Mutations in a minibinder against a Gp49 family protein

The target is a Gp49 family protein from Gammaproteobacteria, possibly a single domain of it: MAPRVTKAQIDSLMERVTYTVEQRPGGTTSTFVHAFLDGKFFLATGFSACVNAENFDAEIGERMARGNAEKSAENKLWELEG

The starting design is an 80-residue minibinder: EKEVEFEFDGYRYRVAVTTLPNGAQWATIELLTDDAPDPDPTPEEVARYAVDVLAELLDNIDDDTRDQLVRSIAAGLEAQ

Backbone model:
Amino acid sequence: MAPRVTKAQIDSLMERVTYTVEQRPGGTTSTFVHAFLDGKFFLATGFSACVNAENFDAEIGERMARGNAEKSAENKLWELEG
Amino acid sequence: EKEVEFEFDGYRYRVAVTTLPNGAQWATIELLTDDAPDPDPTPEEVARYAVDVLAELLDNIDDDTRDQLVRSIAAGLEAQ
């Protein structure tokens, strides 16, 4: 019987997640944040694009993409542990 | 924060727009179909359709902004 996964276990795993950032490939308004467990196991990529290029802000782009990466990484951990 | 799910060429996607307090809008897209690491439509084809879907969620985008957004969304699809 598989052990039941808890939110506390997932929260603990999320503390071991680290992120890398890539901004504006090819001159786009895209920002990517890549999430890894223990610095090596790829979990997910978060993405954001600024609609109007005039409003691009690197700090905001990273924050948005990071938030998406965190959500996707958590979902991936639930899938892997469940 | 608004999102729409759509189907294009047999694959499902989710697009979302977040509008910040200063009015700036930021978008994302995610492929939802499981086990589809290389969907038949190109990222650019999907991005063009996705931007049409997003047009109902966005304020005042001209043709140049639309073209830029297509390229940015396509890059997001390729990275996933």

The site centres on the target strand running from T45 to C50 and the loop that follows it. The binder's third strand pairs with this stretch, with backbone hydrogen bonds from Q25 and A27 to target V51 and A49. Binder W26 lies between that strand and the target helix carrying I60, G61 and M64, while the binder's second helix crosses target T29, F32, F47 and V51. Every structure and every effect on binding described here is computed, not measured.

Swapped into the starting design, L20I and Q25K leave predicted binding about the same. Isoleucine rests on target I60 as leucine does. Lysine keeps the packing and the hydrogen bond to target V51, a backbone bond that needs no particular side chain. The starting design remains the running best.

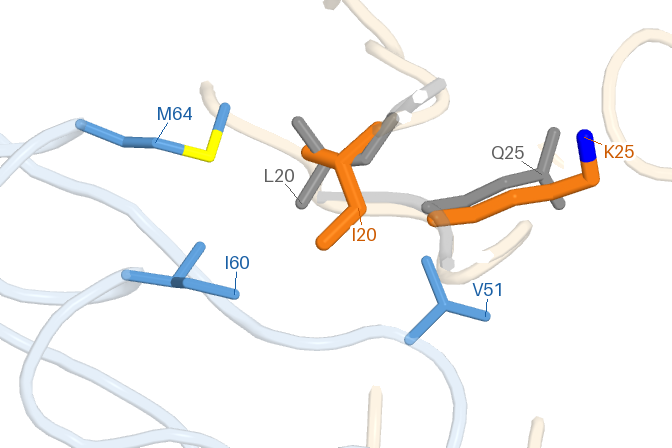
Q25K and L20I beside target V51, I60 and M64, with old side chains gray, new ones orange and target residues blue. Each close-up shows one of several predicted models, with close polar atoms joined by dashes; the discussion ignores those that don't recur across predictions.

When you put I61V into the binder, predicted affinity holds. This loop isoleucine only grazes target V51, and the shorter valine has no consistent contact, so there seems to be little to lose. The mutation is not kept.

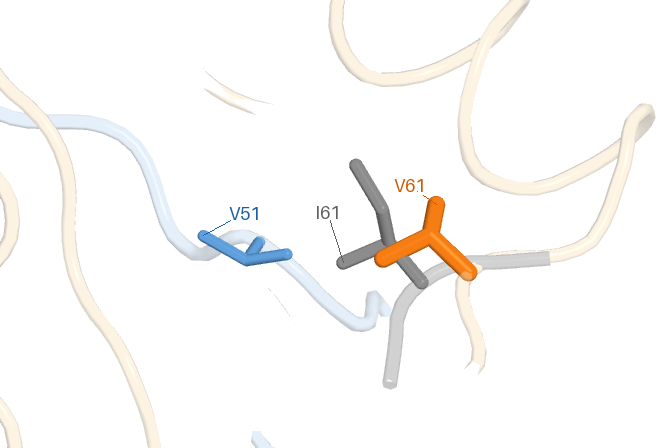
I61V beside target V51.

A variant with Q25H, T65D and Q68N comes out level with the running best in the calculation. Histidine preserves the contacts with target V51. Aspartate keeps a hydrogen bond to target N52 and adds one to the backbone of A53, but leaves V51. The shorter N68 of the binder gives up glutamine's bonds to target T29 and V51. Gains and losses may cancel, and nothing is carried forward.

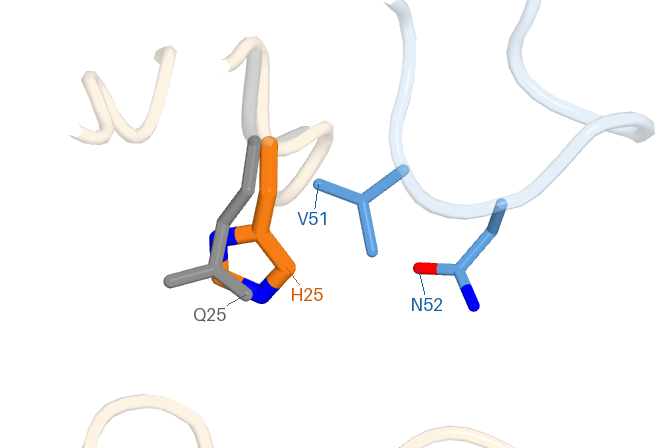
Q25H beside target V51 and N52.

After Q25S and I29Y, the predicted affinity is lower. Serine still pairs with target V51, and tyrosine lies against target F47, which isoleucine hardly reaches. However, hydrogen bonds from binder T28 to the target F47 backbone and from binder S72 to target T29 disappear, and binder R14 comes close to the like charge of target K71. The larger ring may unsettle its neighbours, though the serine could also contribute. Both are dropped.

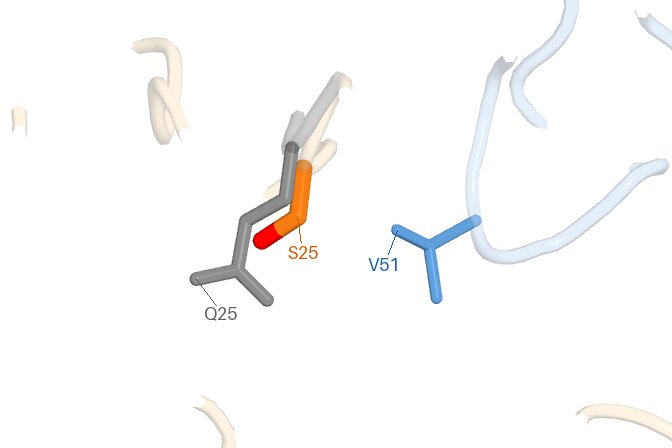
Q25S beside target V51.

In the model, L58Y with Q68E appears to be neutral. Tyrosine loses leucine's contact with target V51, and glutamate, which cannot donate hydrogen bonds as an amide does, loses the bonds to target T29 and V51. Binder I61 now packs against V51, perhaps compensating. The running best stays as it is.

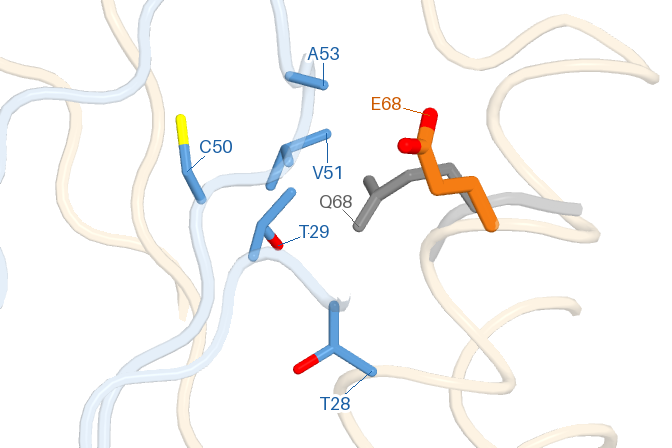
Q68E beside target T28, T29, C50, V51 and A53.

Introduced together, Q25H and G76Y boost predicted binding. Histidine repeats glutamine's contacts with target V51. Glycine, having no side chain, scarcely meets target F32 and F47, whereas tyrosine packs against both and against T45. Covering this aromatic patch with a ring is the likelier source of the gain, although the mutations are not separated. This variant becomes the running best.

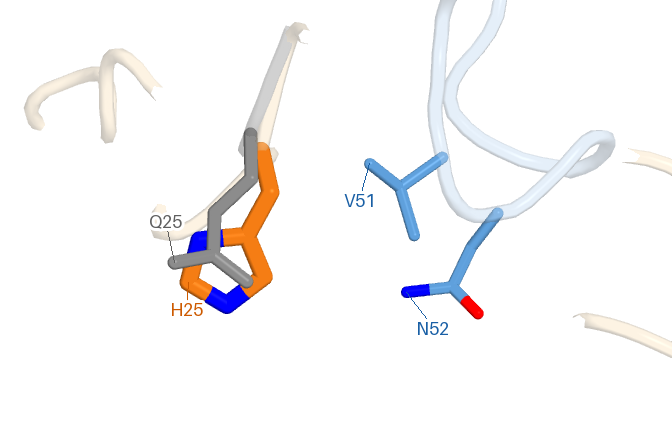
Q25H beside target V51 and N52.

With L69M and R71Y in the binder, computed affinity falls. Methionine reaches target A49 as well as V51, and tyrosine settles on target T28, which arginine only brushes. Against this, binder T28 and T65 lose their hydrogen bonds to target F47 and N52, and binder R14 again nears target K71. The added packing apparently does not pay for these shifts, and neither mutation is kept.

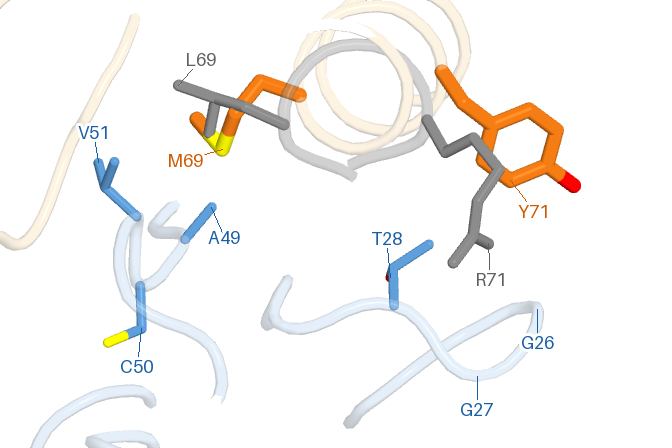
L69M and R71Y beside target G26, G27, T28, A49, C50 and V51.

Tested alone, S72A is predicted to come out ahead of the running best. Serine hydrogen-bonds to target T29 and S30, while alanine gives up those bonds and packs against target T28 and F47. A buried hydroxyl must repay the cost of shedding water, so a methyl group may suit this spot better, and alanine also favors a helix. The gain belongs to this one mutation, which is carried forward.

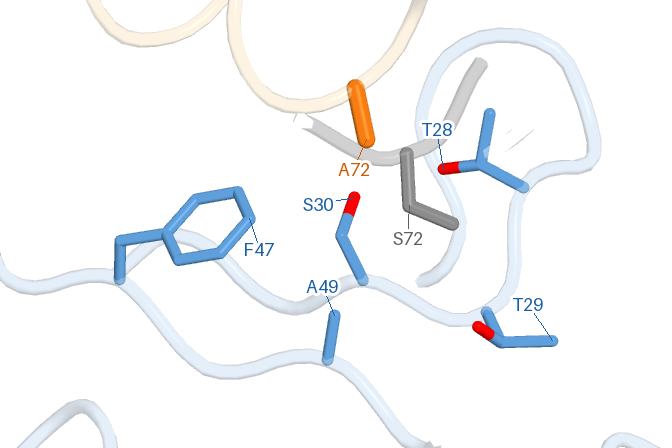
S72A beside target T28, T29, S30, F47 and A49.

After I73K and Y76D, the modelled affinity is much lower. Lysine still touches target F47, and aspartate touches F32 and F47 but no longer T45. Both mutations put a charge against phenylalanine rings where there was a largely nonpolar side chain, which is probably costly even though most contacts persist. Both are discarded.

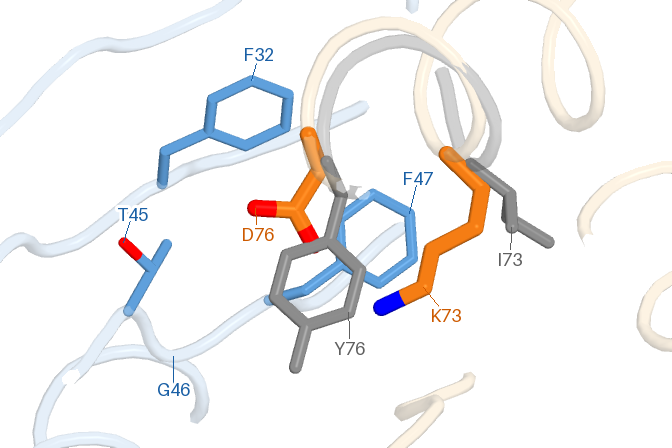
Y76D and I73K beside target F32, T45, G46 and F47.

By the calculation, D34L with A72V appears to compromise binding. Leucine removes a like-charge pairing with target E79, but binder D35 moves close to that glutamate instead. Valine adds target S30 to alanine's contacts, while binder Q68 stops packing on target T29. A branched side chain may be too wide at 72, though the loop mutation could share the blame. The running best is unchanged.

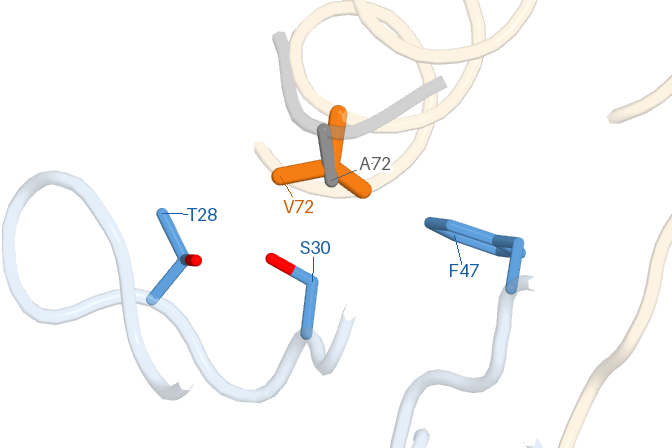
A72V beside target T28, S30 and F47.

Swapped into the running best, W26D and D34H severely impair predicted binding. Tryptophan spans target A49, C50, F56, D57, I60, G61 and M64. Aspartate keeps only M64 and gains a hydrogen bond to target S48, while histidine at 34 hardly reaches target E79. Emptying a largely hydrophobic pocket and placing a charge in it is the most plausible cause. Neither mutation is retained.

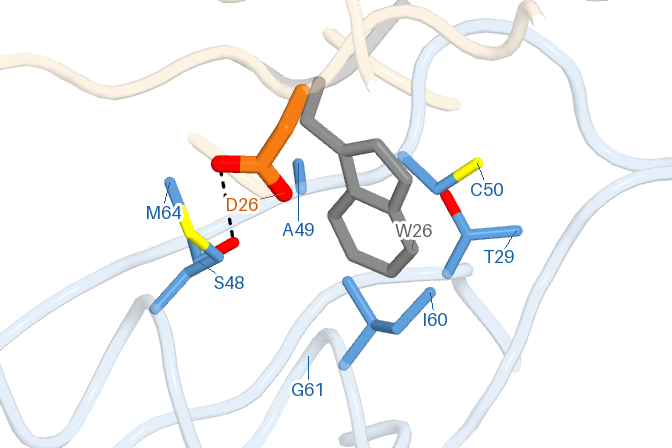
W26D beside target T29, S48, A49, C50, I60, G61 and M64.

When you put A24S and T65D into the binder, predicted affinity rises. Serine sits against target N55 as alanine does. Threonine at 65 by now only packs on target V51, whereas aspartate also accepts hydrogen bonds from target N52 and the A53 backbone. Binder Q68 and Y76 gain bonds to the backbone of target C50 and T45. Aspartate looks well matched to this loop, but it brought no net gain in its earlier combination, so the credit stays with the pair. Both enter the running best.

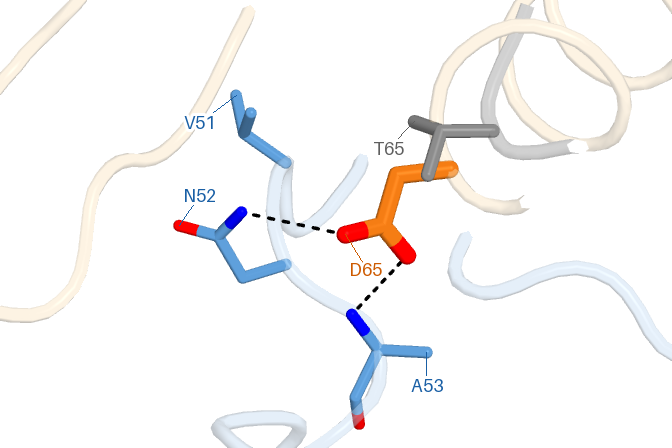
T65D beside target V51, N52 and A53.

A variant carrying D65Q, Q68N and Y76F should come out level with the running best, according to the model. Glutamine at 65 loses the bonds to target N52 and A53, and asparagine keeps those to target T29 but not C50. Phenylalanine covers target F32, T45 and F47 without tyrosine's bond to the T45 backbone. This suggests that the ring matters more than its hydroxyl, and that the aspartate's bonds are not essential. The variant is set aside.

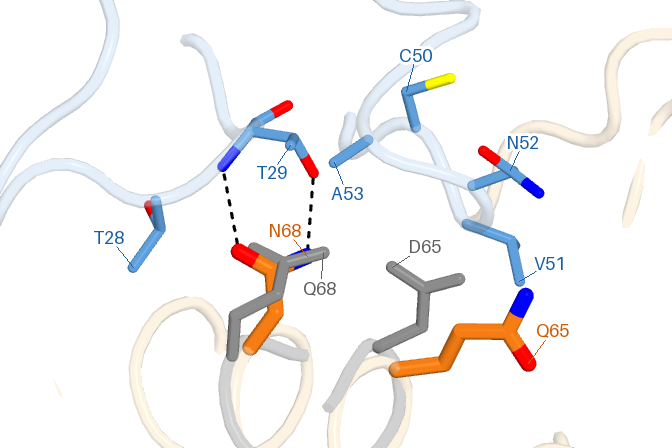
Q68N and D65Q beside target T28, T29, C50, V51, N52 and A53.

After H25K and Y76S, the computed affinity is far lower. Lysine retains the contacts with target V51, as it did in an earlier, neutral variant. Serine still touches target F32 and F47 but loses T45 entirely, and binder A72 comes away from F47. The missing ring is the likelier cause, and the running best keeps H25 and Y76.

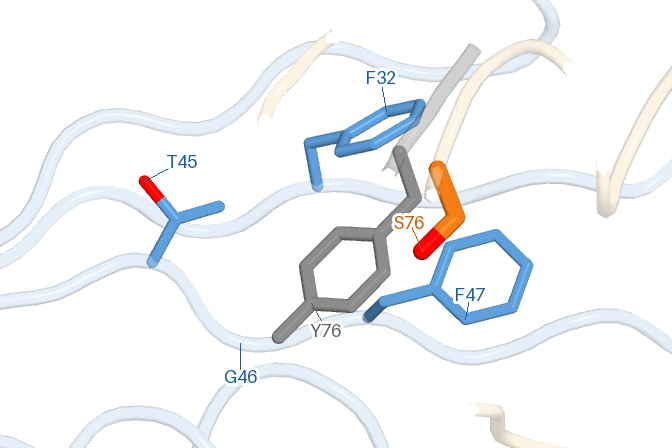
Y76S beside target F32, T45, G46 and F47.

In the prediction, H25Y with A72F appears to compromise binding severely. The complex cannot be modelled reliably, so there are no new contacts to interpret. Alanine sits close against target T28 and F47, and a phenyl ring may not fit there, but the tyrosine cannot be ruled out. Both mutations are dropped.

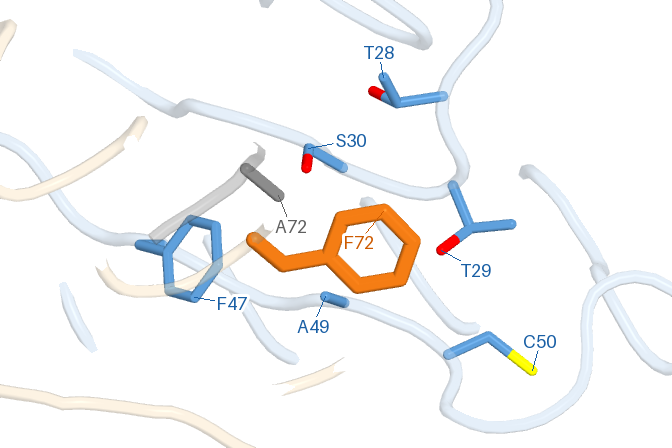
A72F beside target T28, T29, S30, F47, A49 and C50.

Made together, L20G, A27V and A72M sharply reduce predicted binding. Glycine loses leucine's contact with target I60, while valine keeps the backbone bond to target A49. Methionine extends alanine's contacts to target T29, S30 and A49, yet binder V51 partner L58 pulls away from that target valine, and binder D65 loses its bond to target A53. The longer side chain may wedge the helix outward, although any of the three mutations could contribute. None is kept.

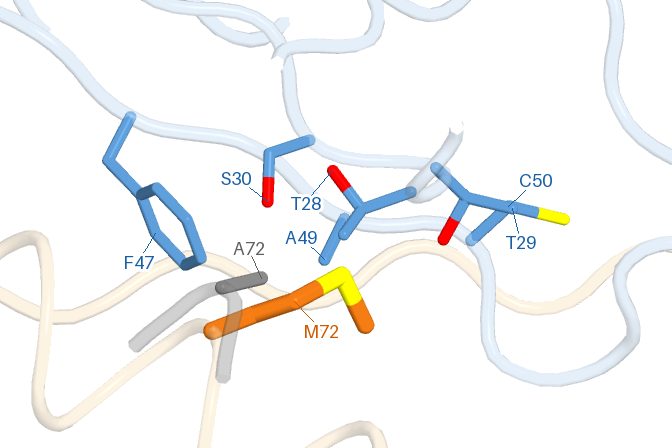
A72M beside target T28, T29, S30, F47, A49 and C50.

With Q68L and I73M in place, modelled affinity holds. Leucine trades hydrogen bonds to target T29 and C50 for packing on target T28 and T29, and methionine takes over isoleucine's contact with target F47. Position 68 again seems tolerant, and 73 appears to accept another hydrophobic side chain. The running best does not change.

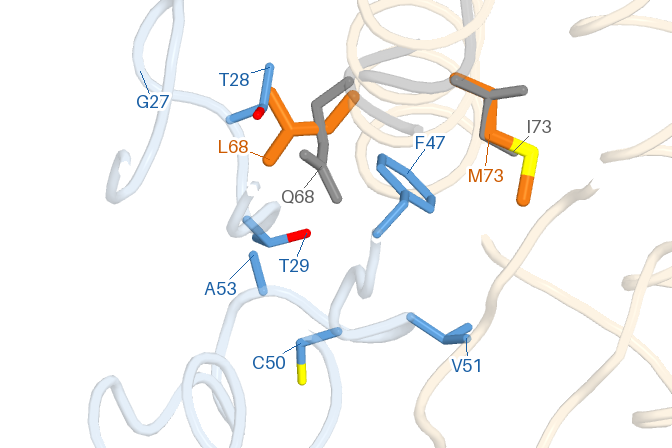
Q68L and I73M beside target G27, T28, T29, F47, C50, V51 and A53.

The combination of T28N, L58V and E78A is predicted to finish ahead of the running best. Asparagine packs against the target's N68, which threonine only skims. Valine keeps leucine's contact with target V51, and the backbone of neighbouring binder N60 gains a hydrogen bond to target N52. Position 78 has no consistent target contact before or after. These modest changes do not show which mutation matters, and all three are carried forward.

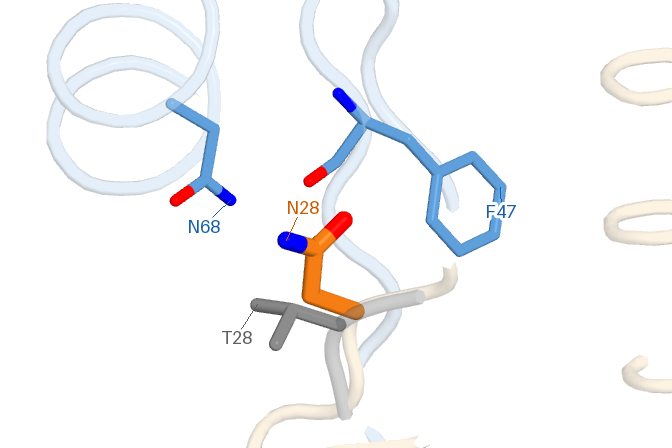
T28N beside target F47 and N68.

After H25Q and Y76G, which restore the starting residues, the predicted affinity is much lower. Glutamine keeps histidine's contacts with target V51. Glycine loses target T45 and only grazes F32 and F47, and binder V58 and N60 lose their contacts with the target loop. Uncovering the aromatic patch is the probable cause, in line with the other variants lacking a ring at 76. The reversions are not kept.

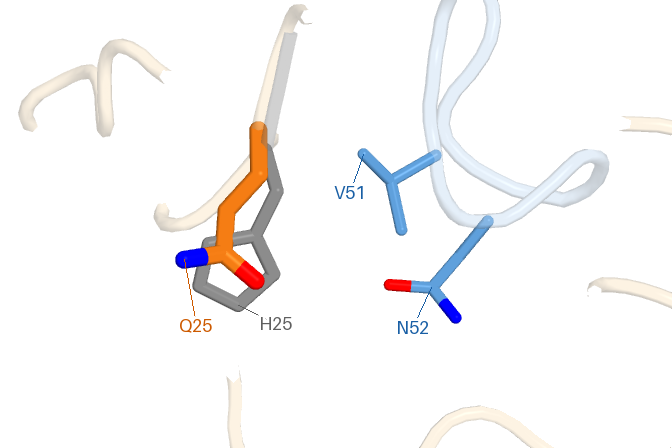
H25Q beside target V51 and N52.

The best design overall carries A24S, Q25H, T28N, L58V, T65D, S72A, G76Y and E78A. It is predicted to bind far better than the starting design, and its interface is modelled with confidence. Its sequence is: EKEVEFEFDGYRYRVAVTTLPNGSHWANIELLTDDAPDPDPTPEEVARYAVDVLAELVDNIDDDDRDQLVRAIAAYLAAQ

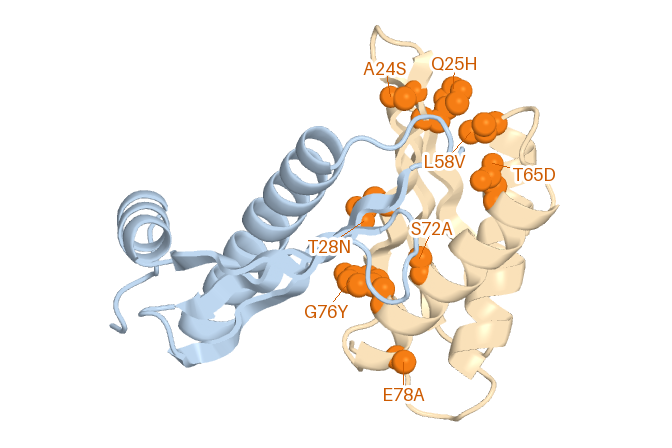
The final complex, with the target pale blue, the binder pale orange and the side chains that differ from the start as orange spheres.

The predictions favor a binder that pairs its strand with target A49 and V51 through the backbone at positions 27 and 25, and supports that pairing with two aromatic side chains. W26 fills the pocket lined by target F56, I60, G61 and M64, with binder T18 and L20 packing nearby. A ring at 76, tyrosine or apparently phenylalanine, covers target F32, T45 and F47, with a hydrophobic residue at 73 beside it. Position 72, against target T28 and F47, does best with alanine, and this is the only gain traced to a single mutation.

The edges of the interface look more forgiving. Aspartate at 65 can bond to target N52 and A53 but seems replaceable, position 68 tolerates polar and nonpolar side chains, and nonpolar residues at 58, 61 and 69 surround target V51. The predictions weigh against a small charged residue at 26, a small or charged residue at 76, a charge at 73, and anything larger than alanine at 72, although each of these was tested alongside other mutations. Extra contacts are no guarantee of better predicted binding when the side chain that makes them also displaces its neighbours.